Engineer: The target is Darcynin, from Mesoterricola: MKYMVVMTMKFSSAWLAMPREQRNRFNETRLGPILGRYQERVRLRFFDAEAFRADVSDFVLFEFEDPKDYYFLMEELRDTELFTQDWITVKDLFLGIEGGYREFEKEMQHE

The starting nanobody, numbered sequentially along its chain, is: QVQLVESGGGLVQPGRSLRLSCAASGYNFSGELMAWYRQAPGKQRELVASIYPYGYPYYADSVKGRFTISRDNGKNTVYLQMNSLKPEDTAVYYCNVGSGVYWGQGTQVTVSS

A model of the two together, with the target as the first chain:
């Protein structure tokens, strides 16, 4: 069964005021290694949202088959400065199951 | 029709450099993870490096500090700069997009004296 999480977020003024070199260093030394460890278990896709909502700068899609992989990824991210220093604020978080009703119908047909 | 075409492989002496390119067509991968994998004879394919659209590069420990991944989203292309090449880097190098969804045909890199 495949799951999707949609996470909407806004980058804080503290993050945006940070020099670009410092942001790049964080991305390369902290964020990249974490995302790389999960890249075959959780597929991430990034979307710019600034032009469409004032309170959301970005959203990310997380696709996974095992909720444990998503949960462990989020635990590692939560320990980074993104969360401990409030560099991002999560606005909404939605979980869905891809084709859940279709899977239910198949199970009922096969008893 | 999605195509990934790798180029830049070859035979080089240890300590030299190569630059791999992977041009994607038939789909816009600007929102996707792009990666390089390699497979040596008799071994499993292994992740070498990956990069998301906004950065966040990842490197396998065996190549960290020697290889640099980059991408040009406007050209739908990912690059791998391979410096200080070692015989252990000998493999077929594969371009991958979308976390394993699309694969190139591979380019041979051979490092030997």
């Amino acid at each position: 069964m495949k799951y999707m999480v949609v996470m909407t977020m806004k980058f804080s003024s503290a993050w945006l005021a940070m020099p670009r070199e410092q942001r790049n260093r964080f991305n390369e030394t902290r964020l990249g290694p974490i995302l790389g460890r999960y890249q075959e278990r959780v597929r991430l896709r990034f979307f710019d949202a600034e032009a469409f909502r004032a309170d959301v700068s970005d959203f990310v899609l997380f696709e996974f088959e095992d909720p444990k992989d998503y949960y462990f990824l989020m635990e590692e991210l939560r320990d980074t400065e993104l969360f401990t220093q409030d560099w991002i604020t999560v606005k909404d978080l939605f979980l869905g199951i891809e084709g859940g009703y279709r899977e239910f119908e198949k199970e009922m047909q096969h008893e | 029709q999605v195509q990934l075409v790798e180029s830049g492989g070859g035979l080089v002496q240890p300590g030299r450099s190569l630059r791999l390119s992977c041009a994607a067509s038939g789909y816009n991968f600007s929102g996707e993870l792009m990666a390089w994998y390699r497979q040596a004879p008799g071994k499993q394919r292994e992740l070498v490096a990956s990069i998301y659209p906004y950065g966040y590069p990842y490197y396998a420990d065996s190549v960290k500090g020697r290889f640099t991944i980059s991408r040009d989203n406007g050209k739908n292309t990912v690059y791998l700069q391979m410096n200080s090449l070692k015989p252990e880097d000998t493999a077929v190098y594969y371009c991958n997009v979308g976390s394993g969804v699309y694969w190139g045909q591979g380019t041979q890199v051979t490092v030997s004296s």

Analyst: Every structure and binding outcome here is computed rather than measured.

Engineer: Is the binder predicted to gain or lose affinity with p.Ser50Thr/p.Pro57Ile/p.Gly98Phe?

Analyst: It loses a great deal of predicted affinity, so the start remains the running best. In that design, CDR2's Ser50 hydrogen-bonds to target Gln39 and Pro57 rests against target Glu28, while CDR3's Gly98 only grazes target Arg43. All three replacements add bulk, which may crowd the interface, but the candidate has no reliable pose and no single edit can be blamed.

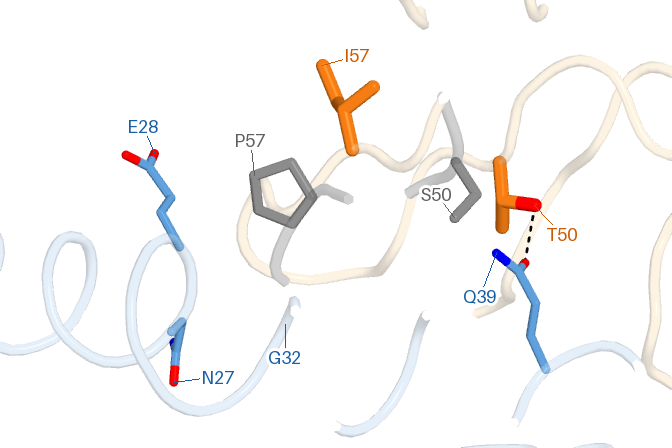
The p.Ser50Thr and p.Pro57Ile sites, with old side chains in gray, new ones in orange, and target Asn27, Glu28, Gly32 and Gln39 in blue. In every panel, a dashed line is a polar contact in that particular model; some don't hold up in repeat predictions, and the text doesn't count them.

Engineer: Would you label p.Tyr52Trp a predicted gain, a loss or neutral for binding?

Analyst: A loss, and it is dropped. The binder's Tyr52, in CDR2, lies against target Leu35, Leu44 and Phe46, a hydrophobic patch spanning helix and strand. With tryptophan, the binder cannot be placed confidently. Its larger ring system may not fit the space that tyrosine fills.

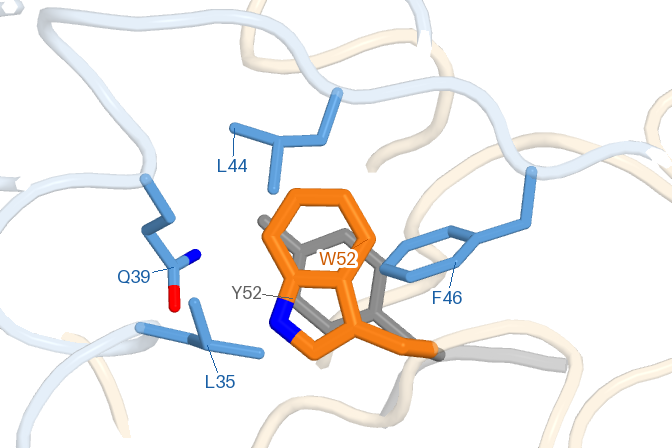
The p.Tyr52Trp site with target Leu35, Gln39, Leu44 and Phe46.

Engineer: Does p.Tyr56Phe/p.Tyr58Phe/p.Ser99Trp improve predicted recognition of the target?

Analyst: Yes, greatly, and this becomes the running best. Both CDR2 phenylalanines keep the tyrosines' contacts: Phe56 with target Asn27, Leu31, Leu35 and Phe46, and Phe58 with target Pro33 and Gly36. In CDR3, Ser99 touches only target Arg43, whereas Trp99 covers Arg43, Leu44 and Arg45 and hydrogen-bonds to the target backbone at Gln39.

Elsewhere, binder Tyr52 gains a hydrogen bond to the backbone of target Leu44, the backbone of binder Tyr54 bonds to target Asn27, and framework Leu47 leaves target Gln39. Tryptophan's broad face and ring NH offer a plausible explanation, though this candidate cannot separate the three edits.

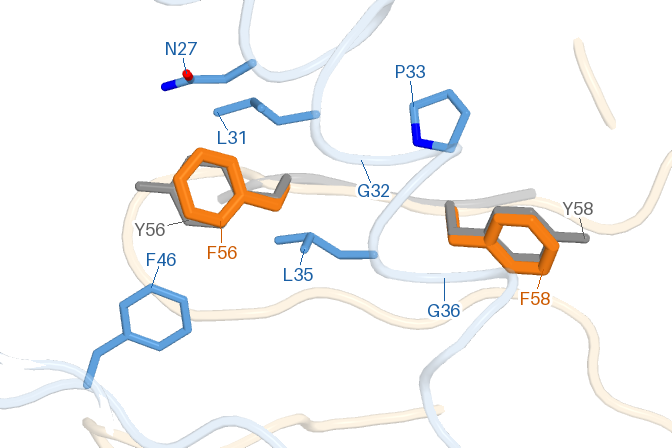
The p.Tyr56Phe and p.Tyr58Phe sites with target Asn27, Leu31, Pro33, Leu35, Gly36 and Phe46.

Engineer: Is modelled binding impaired by p.Tyr52Thr/p.Tyr54Met/p.Pro57Gln?

Analyst: Yes, severely, so the running best stands. These CDR2 edits remove Tyr52's ring from the target's hydrophobic patch, Tyr54's hydrogen bonds to target Asp48 and Asp58, and the proline beside target Glu28. No credible pose emerges. Threonine covers less surface and methionine is a poor partner for aspartates, so several things may contribute.

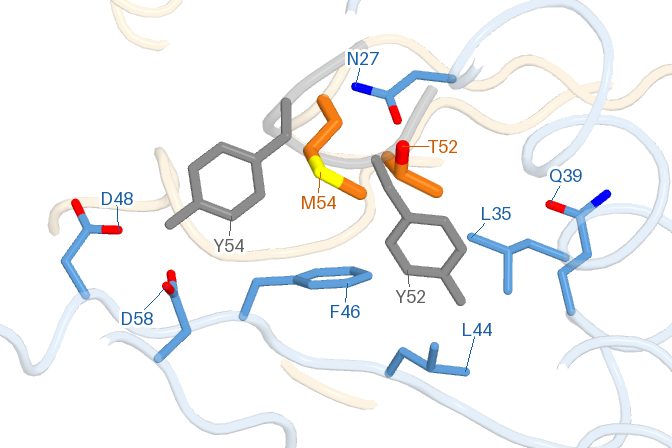
The p.Tyr52Thr and p.Tyr54Met sites with target Leu35, Leu44, Phe46, Asp48 and Asp58.

Engineer: Up, down or flat: where does predicted binding go with p.Pro53Ser/p.Tyr54Lys?

Analyst: Up, and both CDR2 edits are carried forward. Lys54 still lies against target Phe46, but forms salt bridges with target Asp48 and Asp58 in place of tyrosine's hydrogen bonds. Ser53 only brushes that Phe46, which proline packs against.

The backbone bond from position 54 to target Asn27 disappears, as do those from binder Gly31 and Tyr52 to the target's backbone, and binder Glu32 comes off target Arg45. A positive charge beside the acidic pair may outweigh these losses, but neither edit is tested alone.

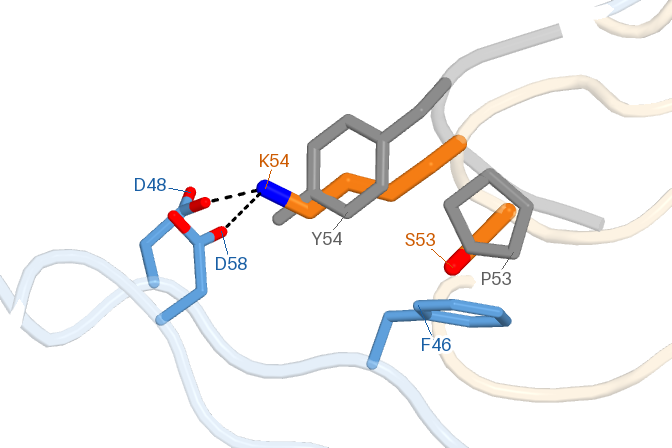
The p.Pro53Ser and p.Tyr54Lys sites with target Phe46, Asp48 and Asp58.

Engineer: After p.Tyr52Thr alone, how well is the binder expected to bind?

Analyst: Probably far less well, and Tyr52 stays. Its ring reaches target Leu35, Leu44 and Phe46, while the threonine version yields no dependable pose. This edit could therefore account for the earlier triple's loss by itself. With tryptophan also losing, the site seems to need something close to tyrosine's size and shape.

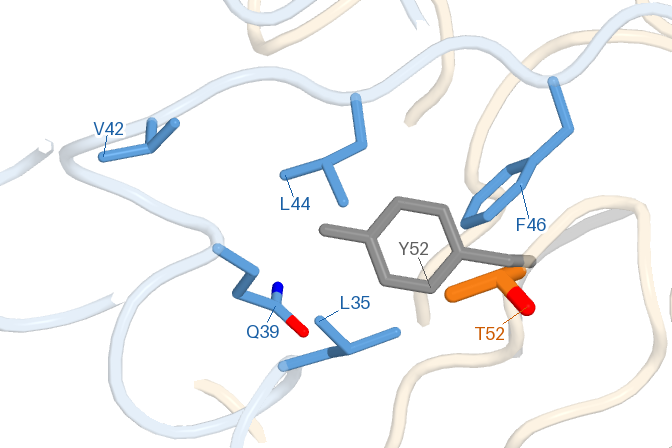
The p.Tyr52Thr site with target Leu35, Gln39, Val42, Leu44 and Phe46.

Engineer: Does predicted affinity rise or fall with p.Gly31Ile?

Analyst: It rises, giving a new running best. Gly31, in CDR1, barely reaches target Arg45, and Ile31 makes no consistent target contact, so direct packing doesn't explain the gain. Next door, binder Glu32 returns to target Arg45 and hydrogen-bonds to the backbone of target Phe46. Binder Phe58 picks up target Arg37, while Tyr52 loses target Leu35. Replacing a flexible glycine may settle the loop in a more useful shape.

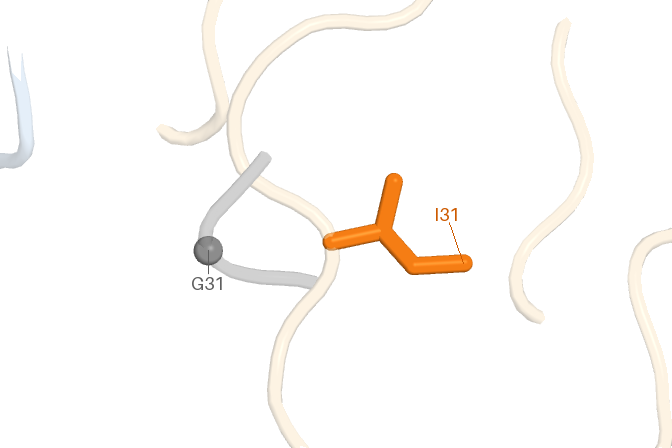
The p.Gly31Ile site, with the old binder laid onto the new pose and no target residue close enough to draw.

Engineer: Is p.Phe29Tyr a gain, a loss or neutral for modelled binding?

Analyst: Neutral, so Phe29 is retained. Neither ring at this CDR1 position stays in contact with the target, and the added hydroxyl apparently finds nothing there to bond with.

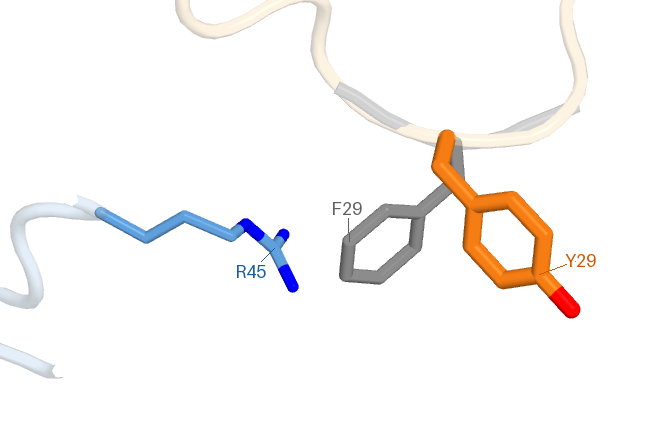
The p.Phe29Tyr site with target Arg45.

Engineer: Is the target predicted to be recognized better with p.Phe58Tyr?

Analyst: No, recognition is essentially unaffected, and the running best keeps Phe58. Either ring lies on the target helix at Pro33, Gly36 and Arg37, where glycine's lack of a side chain leaves room for a flat group. Restoring the hydroxyl costs little, which suggests that removing it contributed little to the earlier gain.

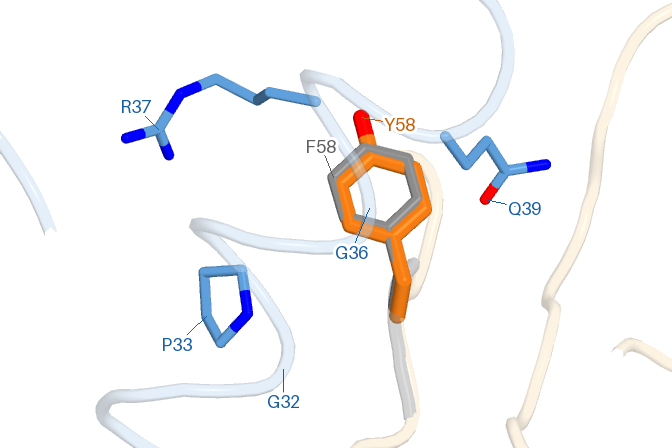
The p.Phe58Tyr site with target Gly32, Pro33, Gly36, Arg37 and Gln39.

Engineer: Does p.Glu32Val/p.Phe58Trp/p.Trp99Tyr impair predicted binding?

Analyst: Yes, heavily, and none of it is kept. Binder Val32 still touches target Arg45 but cannot make glutamate's hydrogen bond to the target backbone at Phe46. Trp58 holds target Pro33 and Gly36 but loses Arg37. Tyr99 stays on target Arg43, with its hydrogen bond going to the backbone of Leu44 instead of Gln39. Binder Tyr52 regains target Leu35, evidently without compensating. The altered backbone bonds may matter, but the edits' shares are unknown.

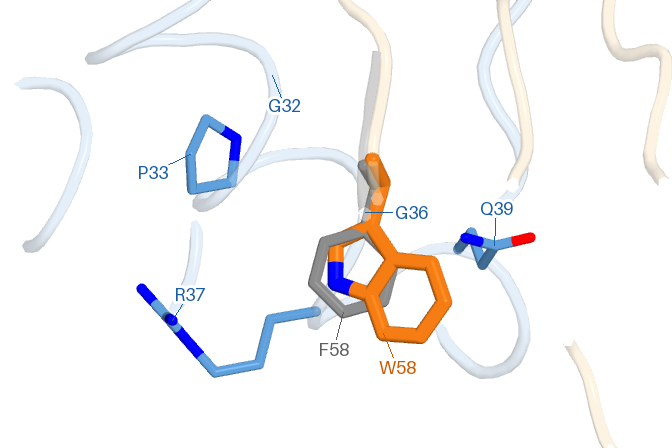
The p.Phe58Trp site with target Gly32, Pro33, Gly36, Arg37 and Gln39.

Engineer: Does p.Leu33Ala/p.Phe56Arg/p.Pro57Arg send predicted binding up, down or neither?

Analyst: Sharply down, leaving the running best in place. Alanine shortens the CDR1 leucine that meets target Gln39. The arginines replace a ring resting on target Leu31, Leu35 and Phe46 and the proline next to target Glu28. Arg57 could in principle pair with that glutamate, but there is no trustworthy pose to support this. Charge on the hydrophobic patch is one possible cause of the loss.

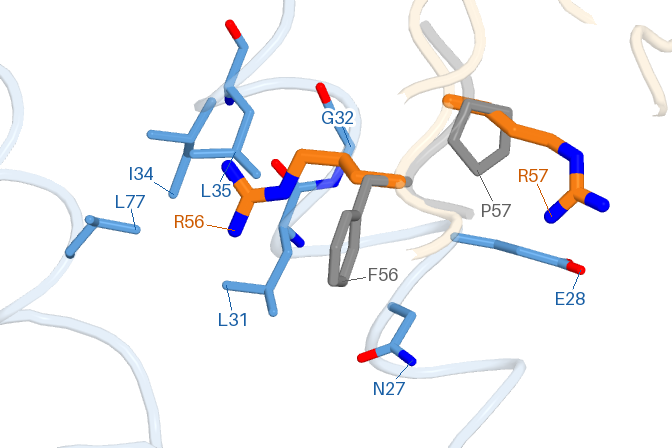
The p.Phe56Arg and p.Pro57Arg sites, laid onto the earlier design's pose, with target Asn27, Glu28, Leu31 and Leu35.

Engineer: How well should the binder bind after p.Tyr52Asp/p.Phe56Leu?

Analyst: Much less well by prediction, so both edits are discarded. Binder Tyr52 and Phe56 both press on target Phe46, and without their rings the placement becomes uncertain. Aspartate brings charge to a nonpolar surface, and leucine is hydrophobic but lacks a flat face. Since Tyr52 is already sensitive to replacement, this says little about Leu56 alone.

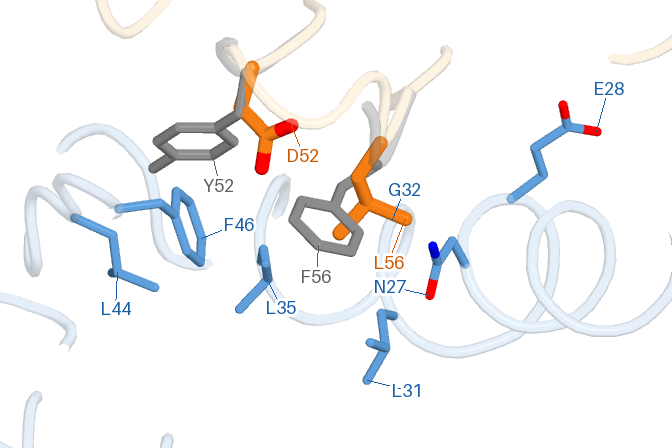
The p.Tyr52Asp and p.Phe56Leu sites, laid onto the earlier design's pose, with target Leu31, Leu35, Leu44 and Phe46.

Engineer: Does p.Phe56Tyr gain or lose predicted affinity against the running best?

Analyst: Neither, and Phe56 stays. Tyrosine meets the same target residues, Asn27, Leu31, Leu35 and Phe46, though binder Phe58 slips off target Arg37. Both returns to tyrosine are thus neutral individually. That points to Trp99 as the likely source of the earlier large gain, although it is never tested alone.

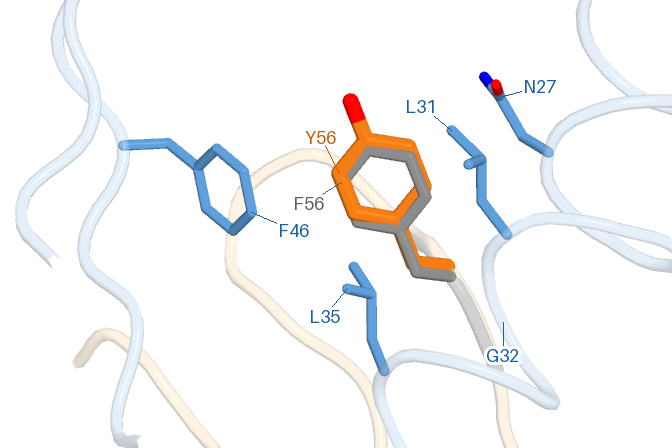
The p.Phe56Tyr site with target Asn27, Leu31, Gly32, Leu35 and Phe46.

Engineer: Gain, loss or neutral: what is the binding prediction for p.Phe56Lys?

Analyst: A large loss, so it is set aside. The binder gives up the ring covering target Leu31, Leu35 and Phe46, and no convincing pose remains. Lysine seems to suit position 54, where target aspartates can balance its charge, but here it would face a largely nonpolar surface.

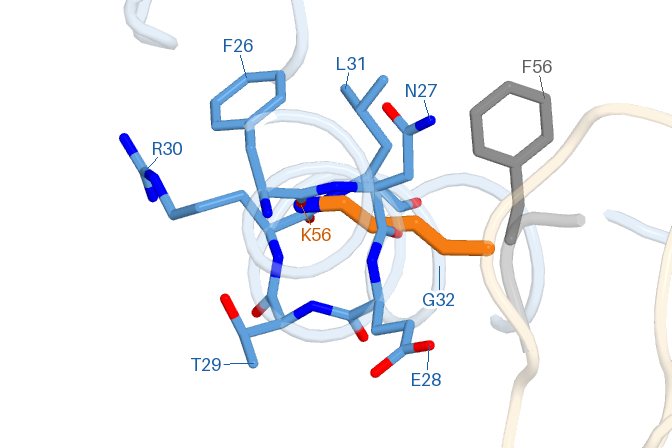
The p.Phe56Lys site, laid onto the earlier design's pose, with target Phe26, Asn27, Glu28, Arg30 and Leu31.

Engineer: Does p.Leu33Phe give better modelled recognition?

Analyst: No, recognition worsens, and Leu33 is kept. The binder's new ring touches target Gln39 just as leucine does, adding no partner, while binder Phe58 loses target Arg37. The extra bulk may shift the binder, though the contacts explain the loss only in part.

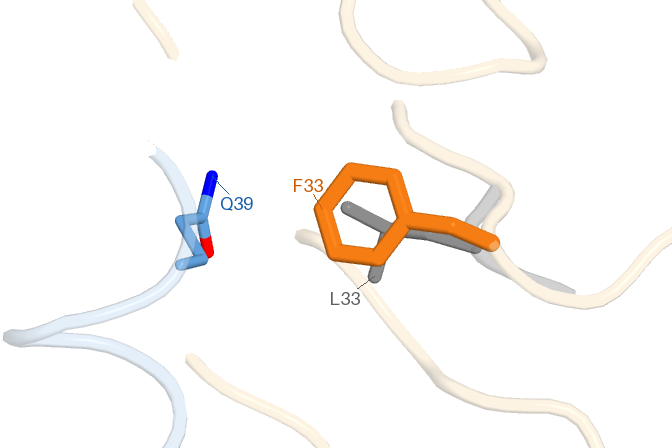
The p.Leu33Phe site with target Gln39.

Engineer: Is predicted binding impaired by p.Leu33Phe/p.Phe56Asp/p.Phe58Leu?

Analyst: Yes, greatly, and the running best is unchanged. Binder Phe33 is already unfavorable alone, Asp56 replaces the ring on the target's hydrophobic patch with a charge, and Leu58 removes the ring lying on target Pro33, Gly36 and Arg37. With no reliable pose, these effects cannot be disentangled.

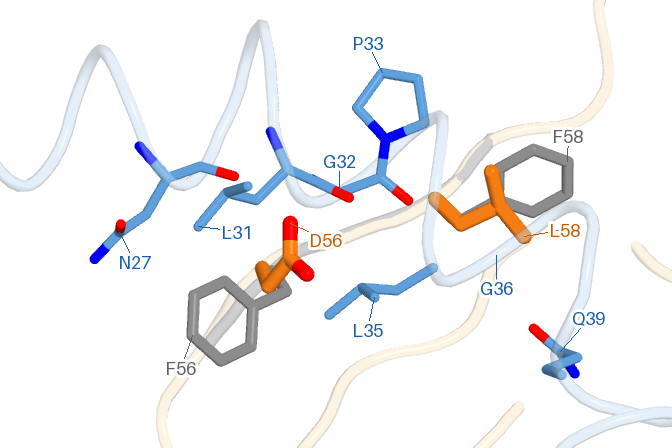
The p.Phe56Asp and p.Phe58Leu sites, laid onto the earlier design's pose, with target Leu31, Pro33, Leu35 and Gly36.

Engineer: Which design comes out best overall?

Analyst: The one carrying p.Gly31Ile/p.Pro53Ser/p.Tyr54Lys/p.Tyr56Phe/p.Tyr58Phe/p.Ser99Trp. It has a confidently modelled interface and far better predicted binding than the start.

Its sequence is: QVQLVESGGGLVQPGRSLRLSCAASGYNFSIELMAWYRQAPGKQRELVASIYSKGFPFYADSVKGRFTISRDNGKNTVYLQMNSLKPEDTAVYYCNVGWGVYWGQGTQVTVSS

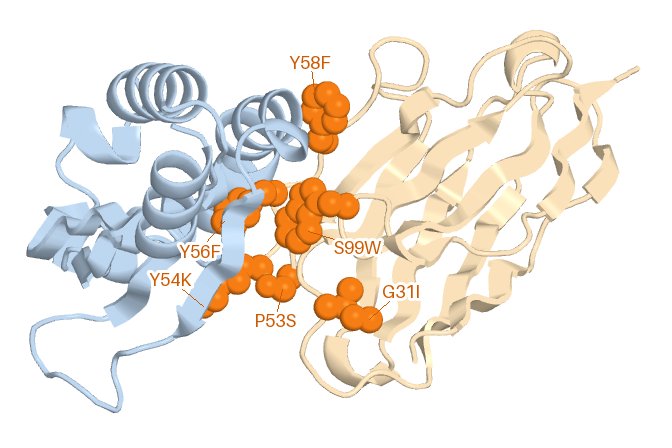
The final complex, with the target pale blue, the binder pale orange and side chains that differ from the start as orange spheres.

Engineer: What does this target want from a binder?

Analyst: The predictions favor an aromatic CDR2: tyrosine at 52 against target Leu44 and Phe46, phenylalanine or tyrosine at 56 over target Leu31, Leu35 and Phe46, and either of those at 58 along the target helix. They favor Lys54, introduced with Ser53, beside target Asp48 and Asp58, and Trp99 on target Arg43, bonded to the target backbone at Gln39.

In CDR1, they favor isoleucine over glycine at 31, probably for its effect on neighboring Glu32, which bonds to the target backbone at Phe46. Binder Leu33 and Ser50 meet target Gln39, Pro57 meets target Glu28, and framework Tyr37 hydrogen-bonds to target Glu40. Of these, only Leu33 is changed alone, so the evidence for the others is weaker.

The predictions argue against a much smaller or larger side chain at binder position 52, charge at 56, and a bulky ring at 33.